The target is a DUF2383 domain-containing protein from Planctomycetota.

Target sequence: MSLETKTNLDESTVSGIQKLIRYNIDSANGFREAAEDIETDSIASLFRDLAVERKDLAAELQTHVQFNGENPVDSGSAMAAVHRAWINVRGMLNGGAAHPILCEAEKGEDYIKAAYEDVLKDTAGSAMNDVLTQQYAKVKAGHDRVRDLRDTVKAS

Starting binder: MKKLTEEQEKKLREYILSFYENLSPRELEVLTYPLTEEDDAFFDKVRDEALEIQAKAAEAFEDGKITEEESKKQMAEAFLKKGLEFIEYLQSQ

A model of the two together, with the target as the first chain:
Amino acid sequence: MSLETKTNLDESTVSGIQKLIRYNIDSANGFREAAEDIETDSIASLFRDLAVERKDLAAELQTHVQFNGENPVDSGSAMAAVHRAWINVRGMLNGGAAHPILCEAEKGEDYIKAAYEDVLKDTAGSAMNDVLTQQYAKVKAGHDRVRDLRDTVKAS
Amino acid sequence: MKKLTEEQEKKLREYILSFYENLSPRELEVLTYPLTEEDDAFFDKVRDEALEIQAKAAEAFEDGKITEEESKKQMAEAFLKKGLEFIEYLQSQ
Repeated sequence: MSLETKTNLDESTVSGIQKLIRYNIDSANGFREAAEDIETDSIASLFRDLAVERKDLAAELQTHVQFNGENPVDSGSAMAAVHRAWINVRGMLNGGAAHPILCEAEKGEDYIKAAYEDVLKDTAGSAMNDVLTQQYAKVKAGHDRVRDLRDTVKAS
Repeated sequence: MKKLTEEQEKKLREYILSFYENLSPRELEVLTYPLTEEDDAFFDKVRDEALEIQAKAAEAFEDGKITEEESKKQMAEAFLKKGLEFIEYLQSQ
């Protein structure tokens, strides 16, 4: 009986991890760019922290792909680039107003949160479950914080 | 009545076109034009229309119906079309 280990992962587990690497790179790029656009210093600082966190999540997953003899994803997706382009157009016009930027950021974070949920379902019992569960908690917390800020800024 | 100056319109068109040509963002230049609530609603409409087309192109690629290059082309074309539609809206106010 063979067991999945972190250096001998099933192909479906590696495929799911590659997808999450791409989403984390997308998220890191998105937060970094949004931090440059947003005028509110405290939100810009949060976005910079989230960008670093997402980059670190991608790097951790990339290491596991490398340990399995595969070439890790190292660039974002076309859909994320499109989402960022729309955020940039809005940012050019509104001088970095927080609410529209938070709306776009939350939409982007919905994708990565849902992607973790899907991969966790597809890889239940995987040797990677502890890593993926810990990363999901961080992604969900970041998503929820962006959502709550969006709603707070709209309410004021 | 036009909401953008000729120079502001040129800069926004250049950004939209640069993304269409390269599929990568360029450094932003702030235009300082505050959108009204009505303008935001129209922006959201054209963005969501484009995103629907772009999501279908991504799905078609993942389903093996089109190549990655064709998917990216459709996404870039939708961005260009809807971006220009938004500029036309702003300049027709």

All structures and binding effects described here come from computation, not from measurement.

## Round 1: L12F

L12, in the binder's first helix, rested against target M92. Changing it to phenylalanine left predicted affinity about the same. The ring also reached target L93, but this extra hydrophobic contact brought no evident benefit, and leucine stayed.

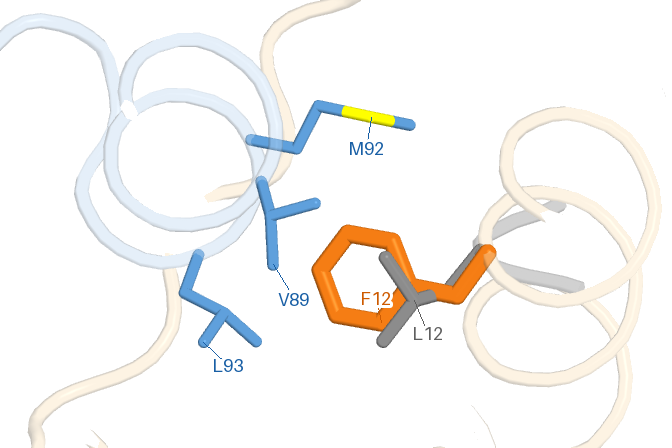
L12F near target V89, M92 and L93, with the old binder laid onto the new pose, the old side chain gray, the new one orange and target residues blue. In every panel, a dashed line is a polar contact in that particular model; the discussion ignores those that don't recur across predictions.

## Round 2: Y15W

Binder Y15, also in helix 1, hydrogen-bonded to target N88 and touched V89 and M92. Y15W scored level with the starting design and was set aside. Tryptophan added target A85 but lost the hydrogen bond, possibly an even trade.

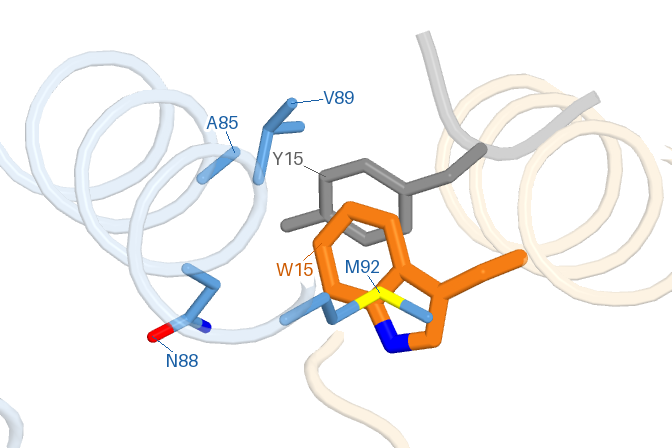
Y15W beside target A85, N88, V89 and M92.

## Round 3: L28A/M75L

Binder loop residue L28 touched target D37, N88 and M92, while M75 in binder helix 3 met target A78 and M79. Predicted affinity held steady with L28A/M75L, and neither change was kept. Alanine gave up D37, the new leucine added target V82, and binder P25 gained target A81, R84 and A85. Losses and gains may have balanced.

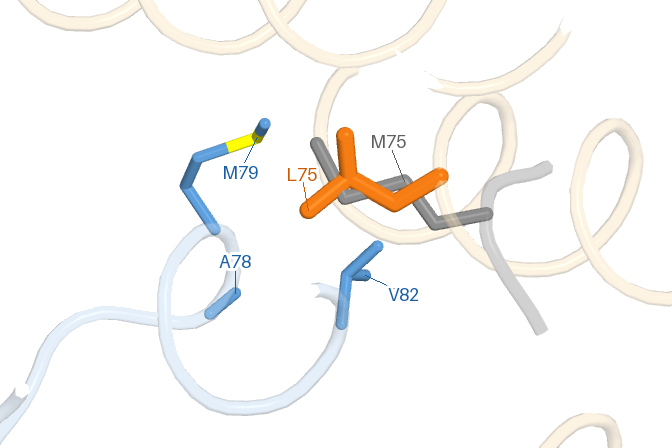
M75L with target A78, M79 and V82.

## Round 4: V30K

V30, in the binder's loop, only grazed target M92 and G95. With lysine there, predicted affinity increased, and this variant became the working design. K30 lay against G95 and hydrogen-bonded to the backbone of target D37. Its long, amine-tipped side chain probably helped by reaching a polar partner unavailable to valine.

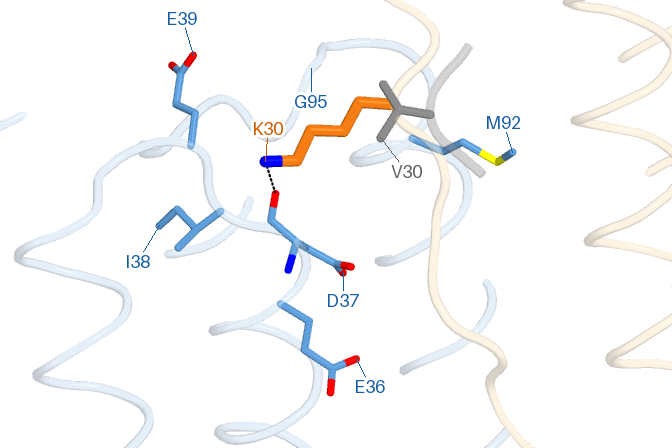
V30K among target E36, D37, I38, E39, M92 and G95.

## Round 5: F19E/E29D

F19 in binder helix 1 covered target A81, V82 and A85, and binder loop residue E29 brushed target M92. F19E/E29D scored alongside the working design and was not adopted. Neither new residue held a steady target contact, while binder L31 gained target L93. The phenylalanine's hydrophobic patch appeared dispensable.

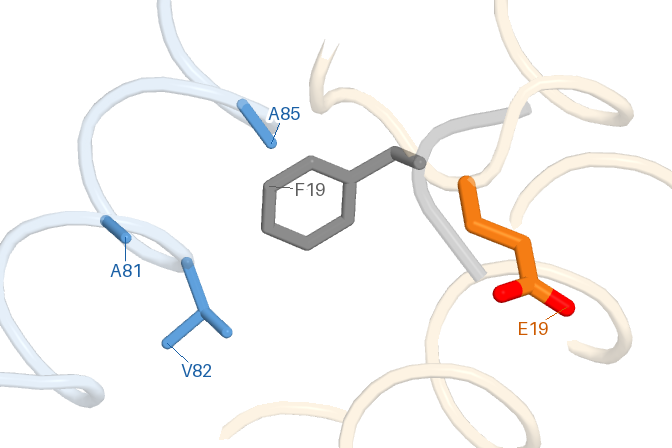
F19E opposite target A81, V82 and A85.

## Round 6: F19M

This change put methionine in place of the same ring over target A81, V82 and A85. Predicted affinity was essentially unchanged, and F19 remained. Methionine only skimmed A85, again suggesting that this patch contributed little.

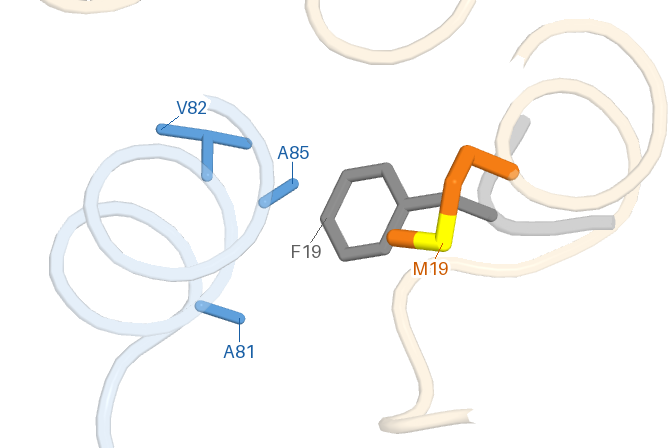
F19M facing target A81, V82 and A85.

## Round 7: L28K

Lysine replaced the binder leucine lying against target D37, N88 and M92. The variant scored about even with the working design and was dropped. K28 retained those neighbours, adding a salt bridge to D37 and a hydrogen bond to N88. The cost of taking a charged group out of water may have offset these bonds.

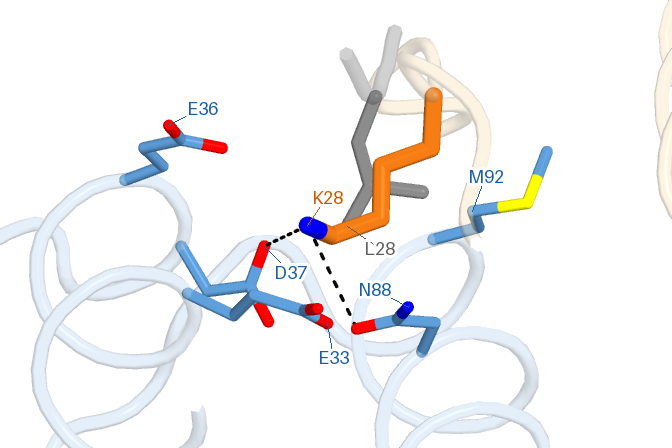
L28K with target E33, E36, D37, N88 and M92.

## Round 8: L28P/K30L

Two binder loop residues changed together: L28, which touched target D37, N88 and M92, and K30, which bonded to the D37 backbone and met target G95. Predicted affinity decreased, so the working design stood. Proline kept N88 and M92, and the new leucine kept G95, but neither engaged D37. The missing hydrogen bond or proline's constraint on the backbone could have been responsible; the pair did not separate them.

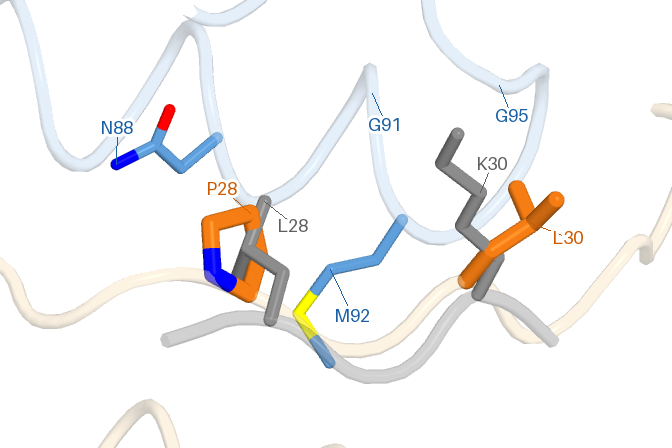
L28P/K30L near target N88, G91, M92 and G95, with the old binder laid onto the new pose.

## Round 9: E62W

E62, in binder helix 2, had no lasting contact with the target. E62W scored far above the working design and replaced it. Tryptophan settled against target K19, R22, Y23, G76 and S77 and hydrogen-bonded to the G76 backbone. Its broad ring probably suited the tyrosine and the hydrocarbon stems of the two basic residues.

Elsewhere on that helix, binder R47 and L51 gained contact with target K107, and binder D48 formed a salt bridge to it. Binder K30 lost its bond to target D37, which was evidently not essential in this pose.

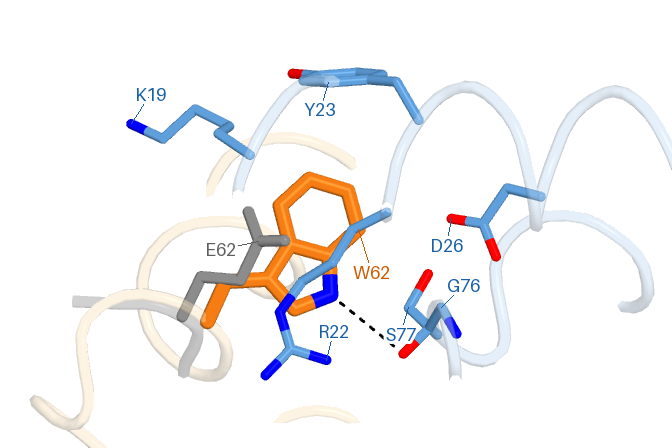
E62W among target K19, R22, Y23, D26, G76 and S77, with the old binder laid onto the new pose.

## Round 10: A58R

A58 in binder helix 2 made only glancing contact with target S77 and M79. Arginine produced no real shift in predicted affinity and was not retained. It pressed against target Y23, S77 and M79 and formed a salt bridge with target D26. These contacts did not explain the flat result.

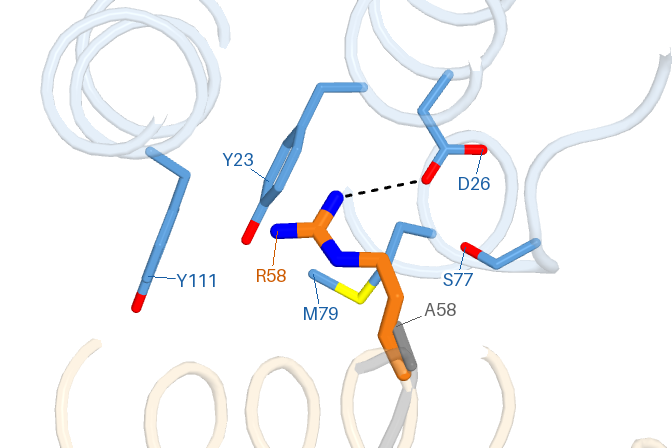
A58R beside target Y23, D26, S77, M79 and Y111.

## Round 11: L35F

Binder loop residue L35 leaned on target L93. L35F scored on a par with the working design, which kept its leucine. Phenylalanine extended the contact to target N94, but the smaller side chain may already have covered the useful hydrophobic surface.

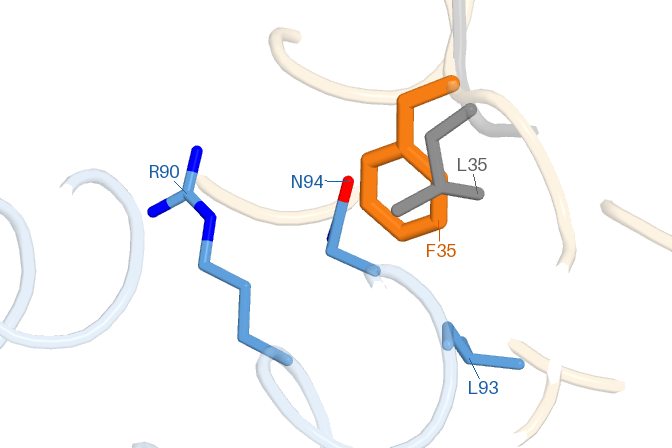
L35F near target R90, L93 and N94.

## Round 12: L31Y

L31 in the binder's loop touched target M92 and shared a backbone hydrogen bond with it. Predicted affinity stayed about the same with tyrosine, so the change was left out. Y31 preserved both interactions and added a backbone bond to target G95. Reliance on main-chain atoms may explain why either side chain served.

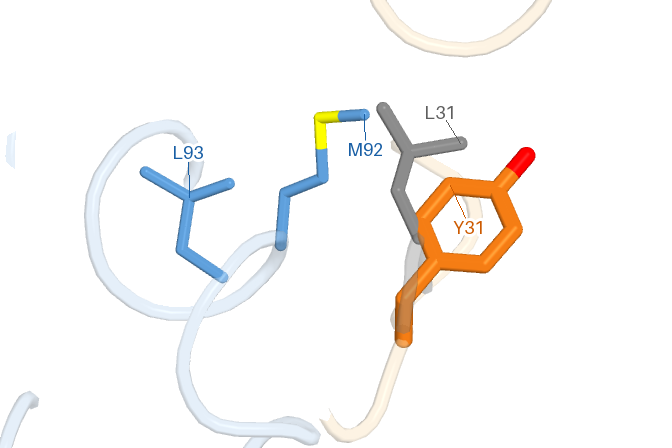
L31Y next to target M92 and L93.

## Round 13: Y33V/A55Y

Binder loop residue Y33 lay against target L93, their backbones hydrogen-bonded, while A55 in binder helix 2 touched only target Y111. Y33V/A55Y increased predicted affinity, and both changes entered the working design.

Valine preserved the interactions with L93, and binder T32 gained a backbone bond to target M92. Y55 spanned target Y23, M79, H83 and Y111 and hydrogen-bonded to H83. Filling the space left by alanine was a plausible source of the gain, although this round alone could not apportion credit.

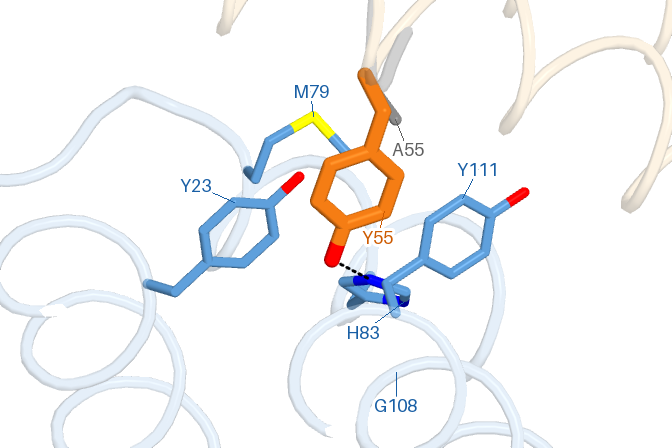
A55Y among target Y23, M79, H83, G108 and Y111.

## Round 14: Y55L

Leucine replaced the binder tyrosine that contacted target Y23, M79, H83 and Y111. This variant scored below the working design, and Y55 stayed. L55 still met Y23 and Y111 but lost M79 and H83, including the hydrogen bond. The site therefore seemed to favor tyrosine's reach and hydroxyl over a shorter, purely hydrophobic group.

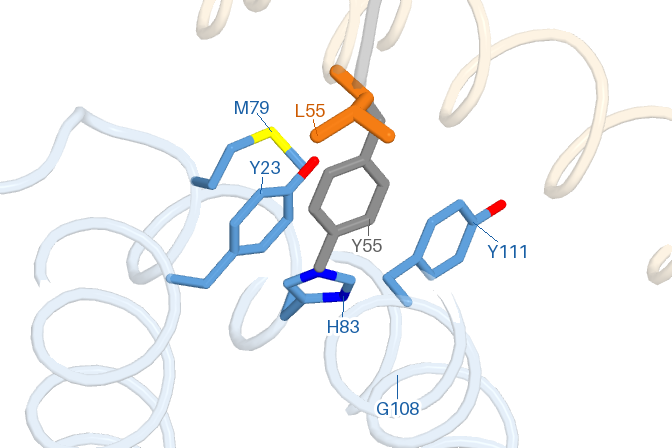
Y55L with target Y23, M79, H83, G108 and Y111.

## Round 15: L28A

Binder L28 now sat against target N88, G91 and M92. Trimming it to alanine made no appreciable difference to predicted affinity, and leucine was retained. A28 still touched N88 and M92, suggesting that bulk mattered little here. Binder W62 also lost its contact and bond with target G76, at no apparent cost.

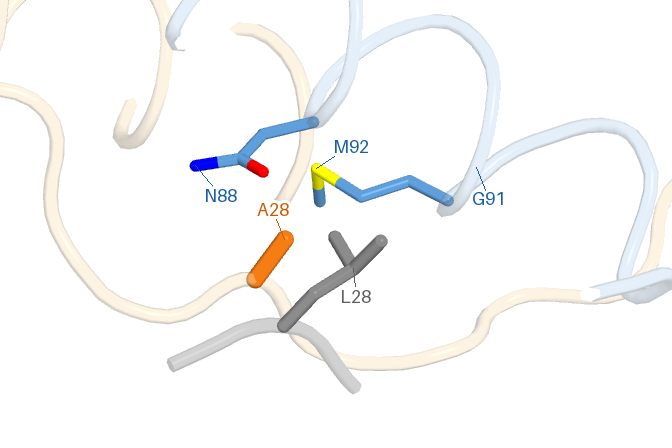
L28A beside target N88, G91 and M92.

## Round 16: R26K/F61W

Binder loop residue R26 scarcely reached target N88, and F61 in binder helix 2 grazed target G76. R26K/F61W scored level with the working design and was not carried forward. Lysine made no steady contact, while W61 met target S77 and binder W62 lost its bond to G76. Both changed positions seemed peripheral.

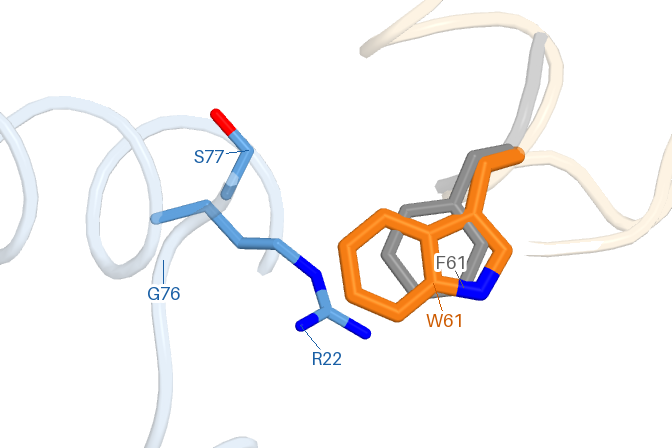
F61W near target R22, G76 and S77.

## Round 17: R47K/W62E

R47 in binder helix 2 touched target W86, E104 and K107, forming a salt bridge with E104 despite the nearby positive charges of target R90 and K107. Binder W62 covered target K19, R22, Y23, G76 and S77. With R47K/W62E, predicted affinity decreased sharply, and the pair was rejected.

K47 still touched W86 but lost E104 and K107, glutamate at 62 held no steady contact, and binder D48 lost its salt bridge to K107. Round 9 suggested that removing tryptophan accounted for much of the drop, but R47K was never tested alone.

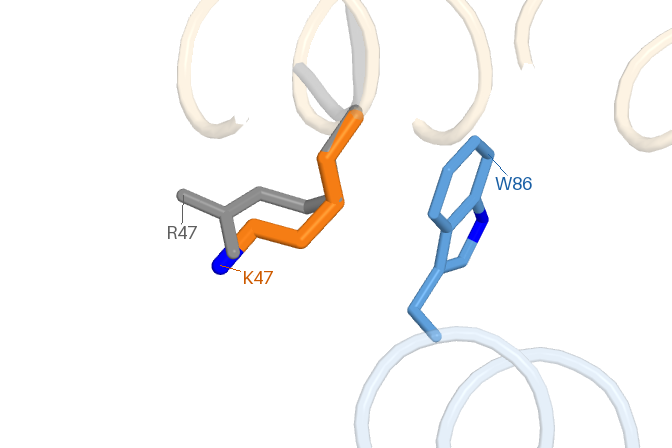
R47K beside target W86, with the old binder laid onto the new pose.

## Round 18: F61W

Binder F61, which lightly touched target G76, was changed to tryptophan by itself. Predicted affinity remained about the same, and phenylalanine stayed. W61 reached target R22 and S77, but binder W62 lost its contact and hydrogen bond with G76. The adjacent rings may have competed for one patch.

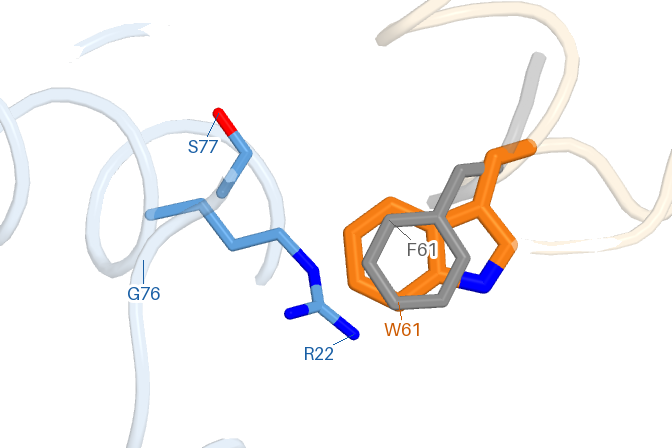
F61W with target R22, G76 and S77.

## What the predictions favor

The best design was the working design from round 13, which carried V30K/Y33V/A55Y/E62W and scored far above the start, with a confidently predicted interface.

Final binder: MKKLTEEQEKKLREYILSFYENLSPRELEKLTVPLTEEDDAFFDKVRDEALEIQYKAAEAFWDGKITEEESKKQMAEAFLKKGLEFIEYLQSQ

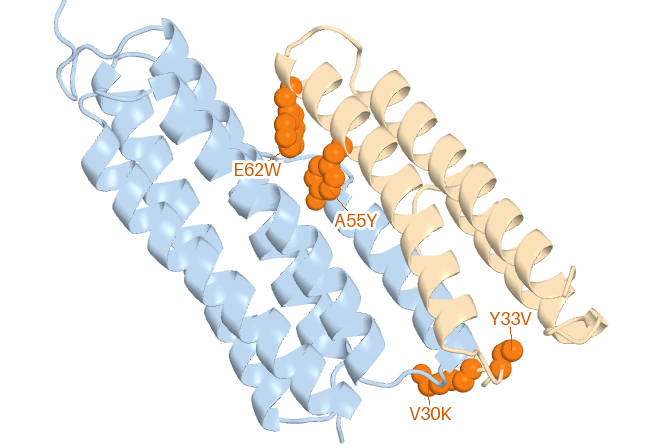
The whole final complex, with the target pale blue, the binder pale orange and side chains that differ from the start as orange spheres.

The predictions chiefly favor two aromatic residues on binder helix 2: tryptophan at 62, against target K19, R22, Y23 and the G76–S77 loop, and tyrosine at 55, reaching target M79 and H83. Lysine is favored over valine at binder position 30, though its final contacts were with target G95 and G96 rather than D37.

In the final model, binder residues 31 to 33 held target M92 and L93 through backbone bonds. Binder F43 and F79 covered target W86 and V89, and binder D44, R47 and D48 paired with target R90, E104 and K107, respectively. These hydrophobic and charged side chains look worth preserving, although none was changed in isolation.

The predictions argue against glutamate at binder position 62, leucine at 55 and the L28P/K30L combination. Larger side chains at 12, 15, 31, 35, 58 and 61 brought no predicted gain, so added bulk is best placed at 55 and 62, where one ring can span several target residues.